# Tuning an antibody Fv against a Eubacteriales DUF3006 domain-containing protein

Target sequence: MTYIIDRFEGSFAVCEQENGSFITIPRFHLPKEAKEGDCIQYIDNTYTINEDETNARSIRIQEKLNSLWED

Starting Fv: VH: QVQLVQSGAEVKKPGASVKVSCKASGYISTINLTHWVRQAPGQGLEWMGRILFDLGKKKYAPRLQDRVTMTRDTSTSTVYMELSSLRSEDTAVYYCARVHHLDLTIAYWGQGTTVTVSS VL: DVVMTQSPLSLPVTLGQPASISCKSSQSLDDSNGFQPLNWFQQRPGQSPRRLIYEVSNRASGVPDRFSGSGSGTDFTLKISRVEAEDVGVYYCMQDGPRSDTFGQGTRLEIK

The predicted pose of the binder on its target:
């Protein structure tokens, strides 16, 4: 199961699922270093940060952002 | 949730200019990419342009580029749209709209600012 | 200068029945950046627009699962599986690629 952290609201993270829908995950179930935009995987009853996917998504977002000013 | 608050309604004469403000309240992501969209009475949505707050980069709709100016004020975290040489056809509701940081698509809309251009 | 053409422009529907709205672009929206720049917005009477679907098929937060989007290239569709009274309003498609953004003309959904 893969999720993307959209934002934090109080003691919960609001996360996007693979199908684009949203769920909430208690913050204490997430790695302490987790931040907005991180890709989170749920394996063996544990949430961990998928660093490779997080970095890949960050690059794609930055490329999209940069492209918006080209003619 | 992000809530966008716009300045109040304006009544203008042809040939004047109008400047509409837009400011986010509540949660603020690291990406502030703001669009301006207008809607004439009974008509559809018309994209006017976008501005990236941090760098001040802008892109305007070609149809409006000679009359529209988008600016921002970093001290107040406010985005502005100014439309000059107003005509009666510019009578519309003007919306600011901000993207979601995960997909960069328009996700949050202001309440709209009615601008009426009449003699 | 991508022109977005919606059909129908007026869509009367009986409560509980499905609805389908077509959006066609004058140029292919396929791009190599890994994003599909076609979005759908709903505007209820007297309200600001609201995001329904982004990147063709992703439902925005809080959008009921009776809404779905599909398509590719130049042809895109928004579907409502069972229309409810709260669905009355105008629906817009929009492309947001690297060039200027453009909206479709809107489709007015009404309960007949």
């Amino acid at each position: 199961m893969t999720y993307i952290i959209d934002r934090f609201e109080g003691s919960f993270a609001v996360c996007e699922q693979e199908n684009g829908s949203f769920i909430t995950i208690p913050r204490f179930h997430l790695p302490k270093e987790a931040k907005e935009g991180d890709c989170i995987q749920y394996i063996d009853n544990t949430y961990t940060i998928n660093e490779d996917e997080t970095n890949a998504r960050s690059i794609r977002i930055q490329e999209k952002l940069n492209s918006l000013w080209e003619d | 949730q992000v809530q966008l608050v716009q300045s109040g309604a304006e009544v203008k004469k042809p040939g004047a200019s109008v400047k509409v403000s837009c400011k986010a309240s509540g949660y603020i992501s690291t990406i502030n990419l703001t669009h301006w969209v207008r809607q004439a009475p009974g008509q559809g949505l018309e994209w006017m342009g976008r501005i990236l707050f941090d760098l001040g980069k802008k892109k305007y709709a070609p149809r409006l580029q000679d009359r529209v100016t988008m600016t921002r004020d970093t001290s107040t975290s406010t985005v502005y749209m100014e439309l000059s040489s107003l005509r009666s056809e510019d009578t519309a509701v003007y919306y600011c709209a901000r993207v979601h940081h995960l997909d960069l698509t328009i996700a949050y809309w202001g309440q709209g600012t009615t601008v009426t251009v009449s003699s | 200068d991508v022109v977005m053409t919606q059909s129908p422009l007026s869509l009367p529907v009986t409560l509980g029945q499905p609805a389908s709205i077509s959006c066609k672009s004058s140029q292919s929206l396929d791009d190599s950046n890994g994003f599909q720049p076609l979005n759908w917005f709903q505007q209820r009477p007297g309200q600001s627009p609201r995001r329904l679907i982004y990147e063709v098929s992703n439902r925005a937060s809080g959008v009921p699962d009776r809404f779905s989007g599909s398509g590719s290239g130049t042809d895109f569709t928004l579907k409502i599986s069972r229309v409810e009274a709260e669905d009355v309003g105008v629906y817009y498609c929009m492309q947001d690629g690297p060039r200027s953004d453009t909206f479709g003309q809107g489709t007015r959904l009404e309960i007949k």

Numbering is sequential along each chain. Binder residues are marked VH or VL, and unmarked residues belong to the target. All structures and binding effects here were computed, not measured.

The site on this DUF3006 protein had two parts. VH Tyr27, VH His100 and VH His101 hydrogen-bonded to an acidic region around Asp6 and Glu36. VH Leu104, VL Phe35 and the CDR-H2 loop covered a helical stretch from Arg60 to Trp69 and its acidic tail.

## 1. VH Arg50→Lys + VH Leu104→Arg

Under these mutations, predicted affinity fell far below that of the start, which remained the running best. No reliable pose emerged. VH Leu104 had rested against Ile61, Lys64 and Leu65, where arginine would plausibly meet both hydrophobic surface and like charge. VH Arg50 had hydrogen-bonded to the Leu68 backbone, so either mutation could be responsible.

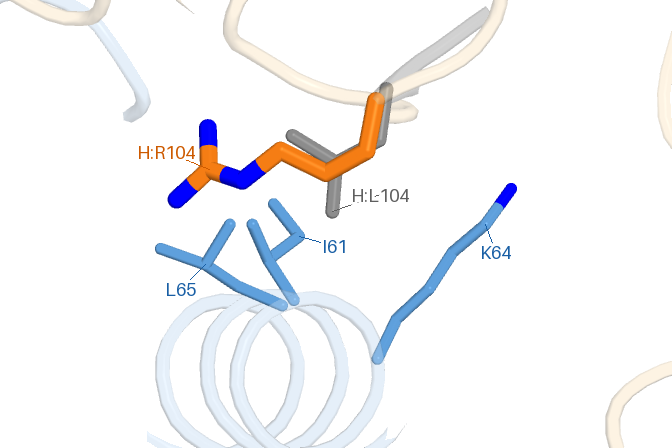
VH Leu104→Arg beside Ile61, Lys64 and Leu65, with the old side chain gray, the new one orange and target residues blue. Dashes in these pictures mark polar contacts in a single prediction; some don't hold up in repeat predictions, and the text doesn't count them.

## 2. VH Ser29→Pro + VH Thr30→Ser + VH Lys58→Thr

Following these mutations, modelled binding was enhanced, and this candidate became the running best. VH Ser30 hydrogen-bonded to Glu36 through both backbone and side chain, where threonine had made no lasting contact. VH His101 also bonded to Glu36, and VH Ile31 met Leu65. VH Pro29 only grazed Glu36 but may have shaped the loop, while VH position 58 stayed marginal.

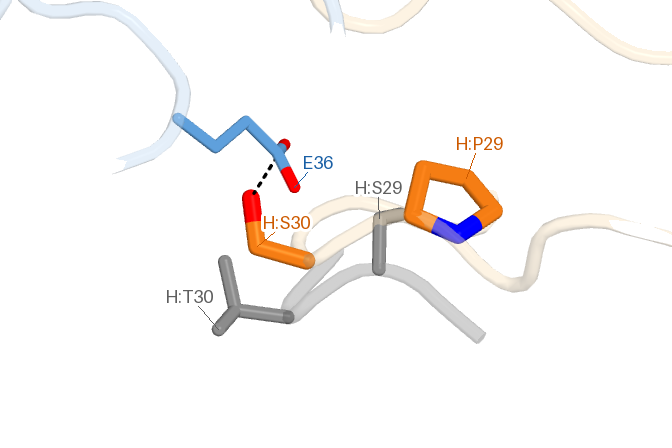
VH Thr30→Ser and VH Ser29→Pro near Glu36.

## 3. VH Asp103→Lys + VL Pro98→Ile

This change seemed to help predicted binding and was carried forward. VH Lys103 kept the backbone hydrogen bond to Lys64 and added a salt bridge to Glu16, a likely benefit of reversing the charge. VL Ile98 made no stable contact, replacing a proline that had only skimmed the target. Elsewhere, VH Leu102 moved from Ile4 to Gly37 and Ile61, and VL Glu55 lost its salt bridge to Lys64.

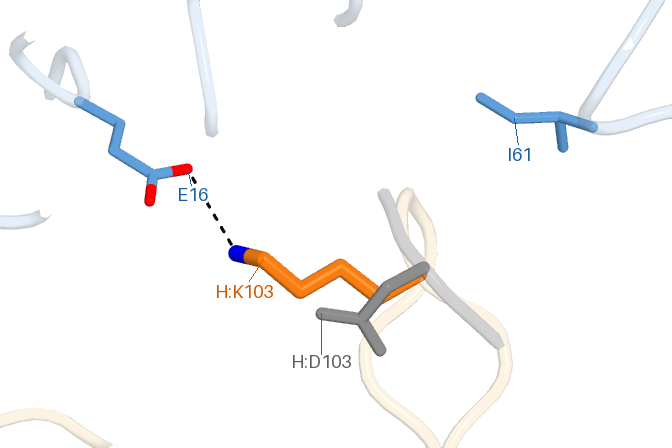
VH Asp103→Lys with Glu16 and Ile61.

## 4. VH Asn32→Gln + VH Leu55→Glu + VH Thr58→Lys

Following these mutations, the target was expected to be bound better than by the running best, so this candidate took its place. The contacts did not explain why. VH positions 32 and 55 had no persistent contact before or after, and the restored VH Lys58 merely brushed Trp69, as threonine had.

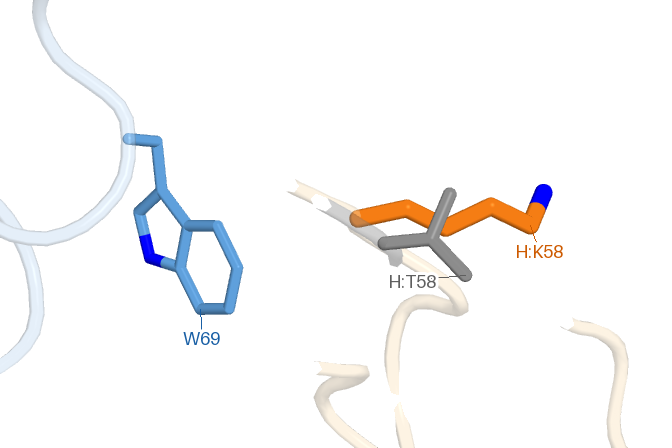
VH Thr58→Lys near Trp69.

## 5. VH Tyr27→Glu + VH Leu33→Met + VL Asn33→Gln

According to the prediction, these mutations made the binder worse at holding the target, and candidate 4 stayed the running best. VH Glu27 formed a salt bridge with Arg7, but lost tyrosine's hydrogen bond to Glu36 and sat near the like-charged Glu9. VL Gln33 gave up a hydrogen bond to Ser67. Those costs apparently outweighed both the bridge and the added reach of VH Met33 to Leu68.

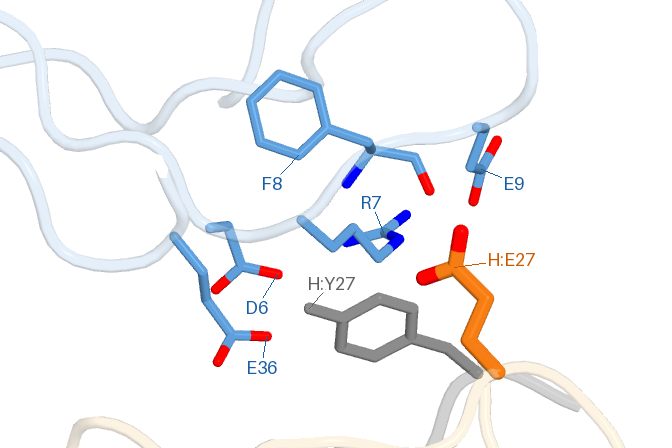
VH Tyr27→Glu with Arg7, Glu9 and Glu36.

## 6. VH Tyr27→Val + VH Leu52→Ser + VH His101→Lys

Once these were introduced, the Fv became a far weaker predicted binder, and they were dropped. VH Val27 lost the bond to Glu36, and the small, polar VH Ser52 no longer reached Leu65. VH Lys101 traded histidine's hydrogen bond to the Asp6 backbone for a salt bridge with Glu36, while VH Ser30 let go of that same glutamate.

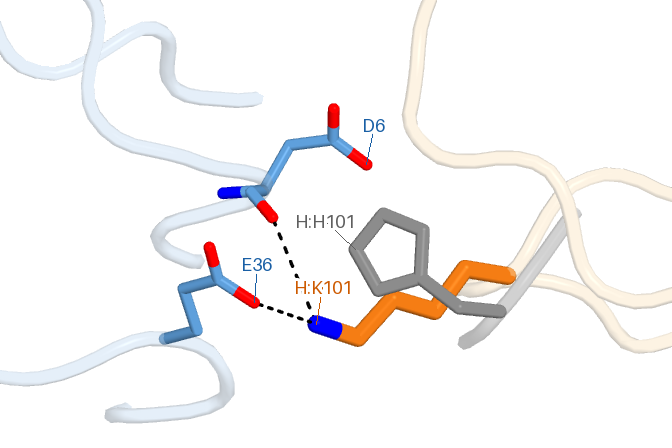
VH His101→Lys beside Asp6 and Glu36.

## 7. VH Leu52→Ile + VH Lys59→His + VL Tyr54→Pro

Under these mutations, computed affinity went down, leaving the running best unchanged. VH Ile52 preserved the contacts with Leu65 and Trp69. VH His59 still lay against Trp69 but lost lysine's bonds to the Glu70 backbone and Asp71, as might be expected of a shorter, mostly neutral residue. VL Tyr54 had scarcely reached Glu16, though proline could also have strained the framework.

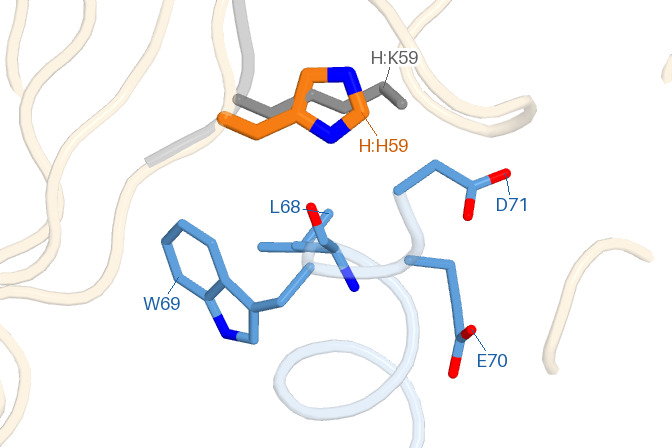
VH Lys59→His with Trp69, Glu70 and Asp71.

## 8. VH Tyr27→Asp + VH Lys58→Arg + VL Ser61→Phe

Following these mutations, predicted binding was reduced, and none was kept. VH Asp27 only grazed Arg7 and lacked tyrosine's bond to Glu36. The hydrogen bonds from VH Ser30 and VL Asn33 disappeared too. VH Arg58 stayed peripheral, and closer contact between VL Phe61 and Phe22 evidently did not compensate.

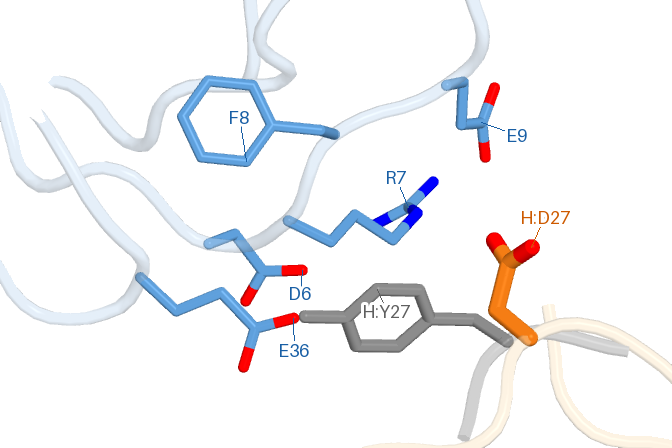
VH Tyr27→Asp with Arg7, Glu9 and Glu36.

## 9. VH Ser30→Arg + VH His101→Val + VL Phe35→Gly

This change seemed to hurt predicted binding badly and was discarded. Without a trustworthy pose, only the old contacts offered clues. VH Ser30 and VH His101 had held the acidic region, and VL Phe35 had covered Arg60 and Lys64, so both parts of the site probably suffered.

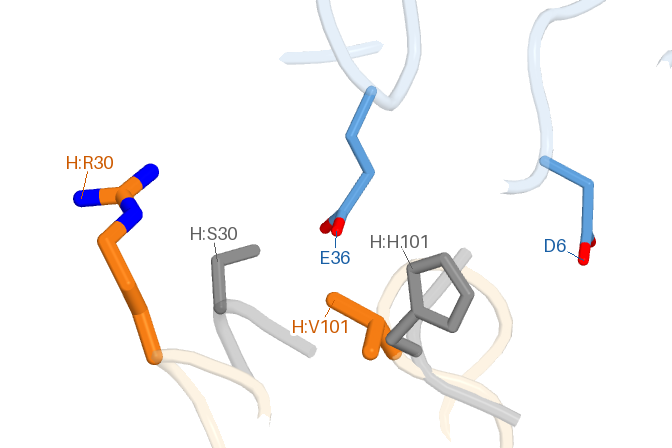
VH His101→Val and VH Ser30→Arg near Asp6 and Glu36, with the variant overlaid on the earlier pose.

## 10. VH Tyr27→Val + VH Leu104→His

Following this pair, the target was predicted to be bound far worse than by the running best, still candidate 4. The Fv could not be placed reliably. A polar imidazole presumably fitted poorly where VH Leu104 had met Ile61, Lys64 and Leu65, but valine also removed the ring and hydroxyl that served Arg7 and Glu36.

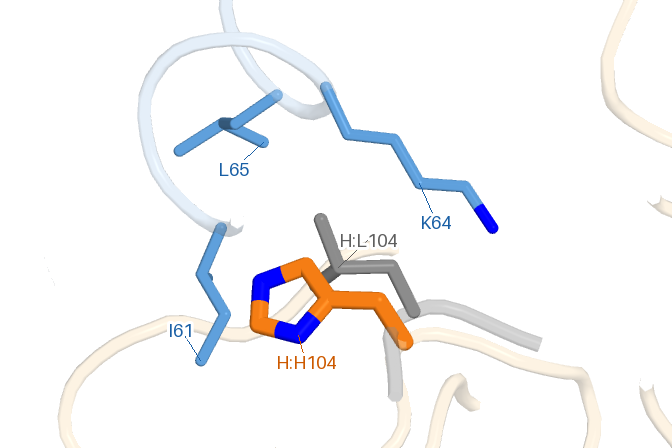
VH Leu104→His near Ile61, Lys64 and Leu65, with the variant overlaid on the earlier pose.

## 11. VH Pro29→Gly + VH Lys103→Asp

According to the prediction, this pair made the binder much worse at holding the target, and it was set aside. VH Asp103 kept the backbone bond to Lys64 but lost the Glu16 salt bridge. VH Ser30 and VH His101 both lost contacts with Glu36, perhaps because flexible glycine loosened a loop that proline had organized.

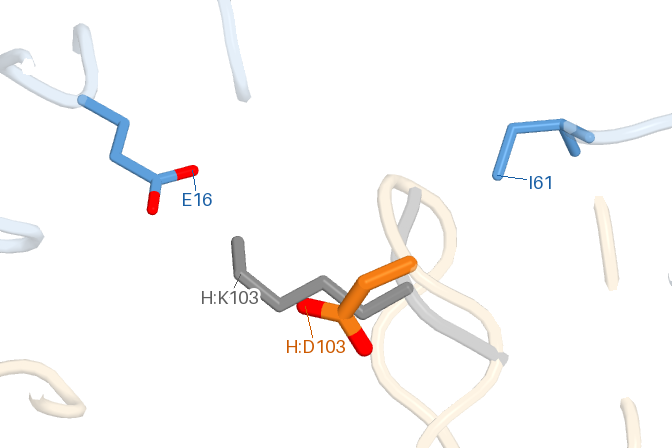
VH Lys103→Asp with Glu16 and Ile61.

## 12. VH Leu33→Val + VH Arg50→Trp + VH His101→Asn

Once these were introduced, the modelled Fv became a much weaker binder, and the running best stood. The pose was different. VH Val33 lost Trp69, VH Trp50 lay against Lys64 and Leu68 without arginine's hydrogen bond, and VH Asn101 left Asp6 and Glu36 to bond to Arg57 through its own backbone. The rearrangement obscured each mutation's share.

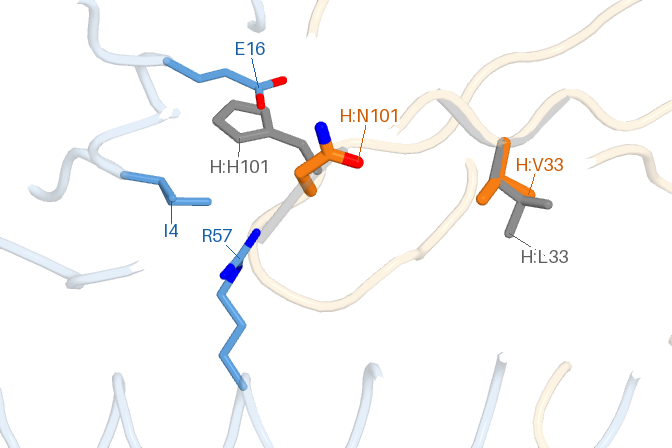
VH His101→Asn and VH Leu33→Val with Ile4, Glu16 and Arg57, the old binder overlaid on the new pose.

## 13. VH Tyr27→His + VH Leu102→Lys

Under this pair, predicted affinity dropped sharply, and neither was retained. VH His27 reproduced tyrosine's contacts, which cast suspicion on VH Lys102. It brought a charge beside hydrophobic Ile61 and lost leucine's contact with Gly37. The bonds from VH Ser30 to Glu36 and from VH His101 to the Asp6 backbone also went.

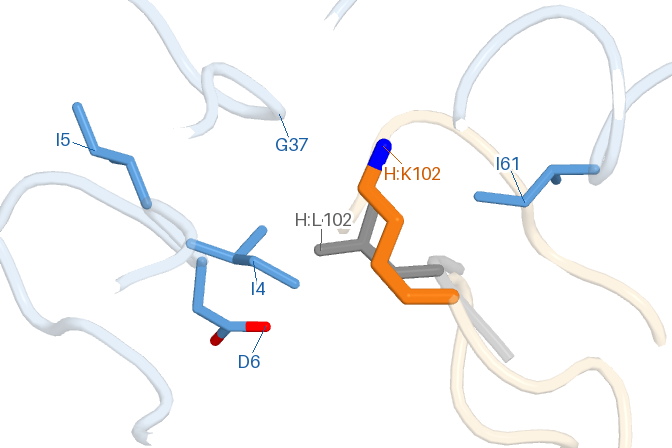
VH Leu102→Lys among Ile4, Asp6, Gly37 and Ile61.

## 14. VH Pro29→Tyr + VH Ser30→Arg + VH His101→Lys

Following these mutations, computed binding was greatly reduced, so candidate 4 remained the running best. The pose shifted. VH Tyr29 gained contact with Arg7, but VH Arg30 made none of serine's bonds to Glu36, and VH Lys101 only skimmed Asp6 and Ile61. VH Ile31 and VH Leu52 came away from Leu65. Positive charge seemed a poor substitute for well-placed hydrogen bonds.

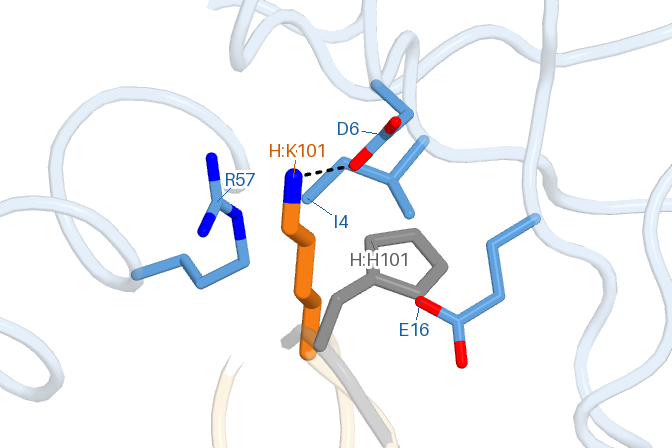
VH His101→Lys with Ile4, Asp6, Glu16 and Arg57, the old binder overlaid on the new pose.

## 15. VH Lys103→Asp + VL Phe35→Leu

This change seemed to hurt modelled binding and was not carried forward. The Glu16 salt bridge vanished again, and VH Leu102 left Gry37's place at the interface for Asp6, also losing Ile61. VL Leu35 hardly reached Arg60 and Lys64, suggesting that a broad ring covered those long side chains better.

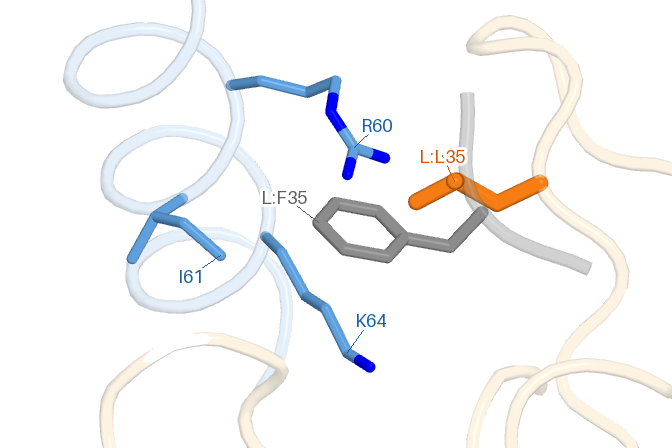
VL Phe35→Leu beside Arg60, Ile61 and Lys64.

## 16. VH His101→Arg + VL Phe35→Leu

Following this pair, the target was expected to be bound far worse than by the running best, which stayed in place. VH Arg101 formed a salt bridge with Glu36 but lost Asp6, and VL Leu35 only brushed Lys64. In the shifted pose, VH Ser30 and VH Lys59 lost hydrogen bonds. As in candidate 6, a long cation may have displaced VH Ser30 from Glu36.

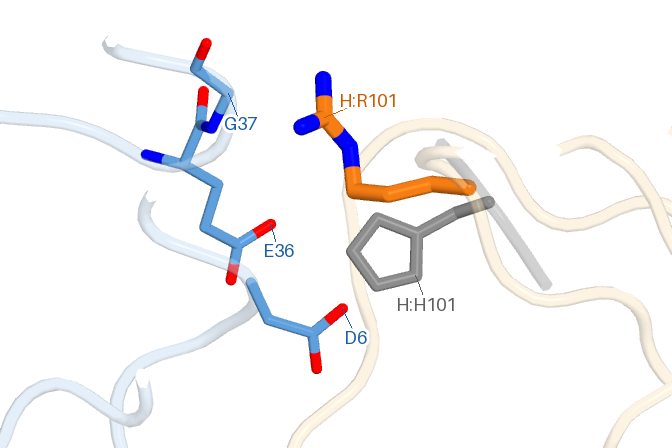
VH His101→Arg with Asp6, Glu36 and Gly37.

## 17. VH Lys57→Phe + VH His101→Asn + VH Leu102→Gln

According to the prediction, these mutations made the binder far worse at holding the target, and they were rejected. VH Phe57 kept the Trp69 contact. VH Asn101 bonded to Glu36 but lost Asp6, while VH Gln102 exchanged Gly37 and Ile61 for Ile4 and Arg57. VH Lys103 ended up near Arg57, a probable repulsion.

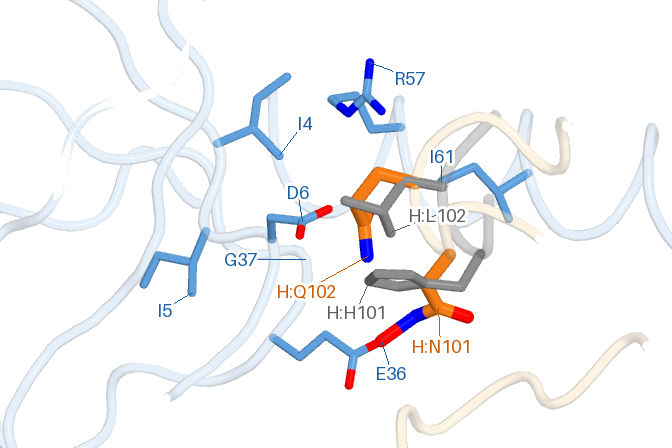
VH Leu102→Gln and VH His101→Asn among Ile4, Asp6, Glu36, Arg57 and Ile61.

## The best design and what the target favors

Candidate 4 was the overall best, with a confidently modelled interface and far better predicted binding than the start. It carried VH Ser29→Pro + VH Thr30→Ser + VH Asn32→Gln + VH Leu55→Glu + VH Asp103→Lys + VL Pro98→Ile.

Final Fv: VH: QVQLVQSGAEVKKPGASVKVSCKASGYIPSIQLTHWVRQAPGQGLEWMGRILFDEGKKKYAPRLQDRVTMTRDTSTSTVYMELSSLRSEDTAVYYCARVHHLKLTIAYWGQGTTVTVSS VL: DVVMTQSPLSLPVTLGQPASISCKSSQSLDDSNGFQPLNWFQQRPGQSPRRLIYEVSNRASGVPDRFSGSGSGTDFTLKISRVEAEDVGVYYCMQDGIRSDTFGQGTRLEIK

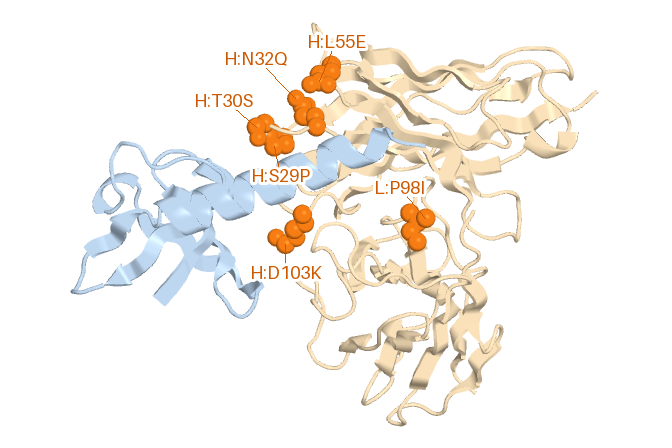
The final complex, with the target pale blue, the binder pale orange and side chains differing from the start as orange spheres.

No mutation was tested alone, so preferences at single positions are inferences. At the acidic region, the predictions favored precise hydrogen bonding: VH Tyr27 and a small VH Ser30 to Glu36, and VH His100 and VH His101 to Asp6. Every candidate replacing VH His101 fared far worse, even with a new salt bridge.

Along the helix, they favored leucines at VH positions 33, 52, 102 and 104, an aromatic VL Phe35 over Arg60 and Lys64, and hydrogen bonds from VH Arg50 to the Leu68 backbone and VL Asn33 to Ser67. Lysine suited VH positions 103 and 59, opposite Glu16 and Asp71.

The predictions argued against polar or charged residues at VH positions 102 and 104, acids at VH positions 27 and 103, and long cations at VH positions 30 and 101, however inviting the nearby negative charge looked.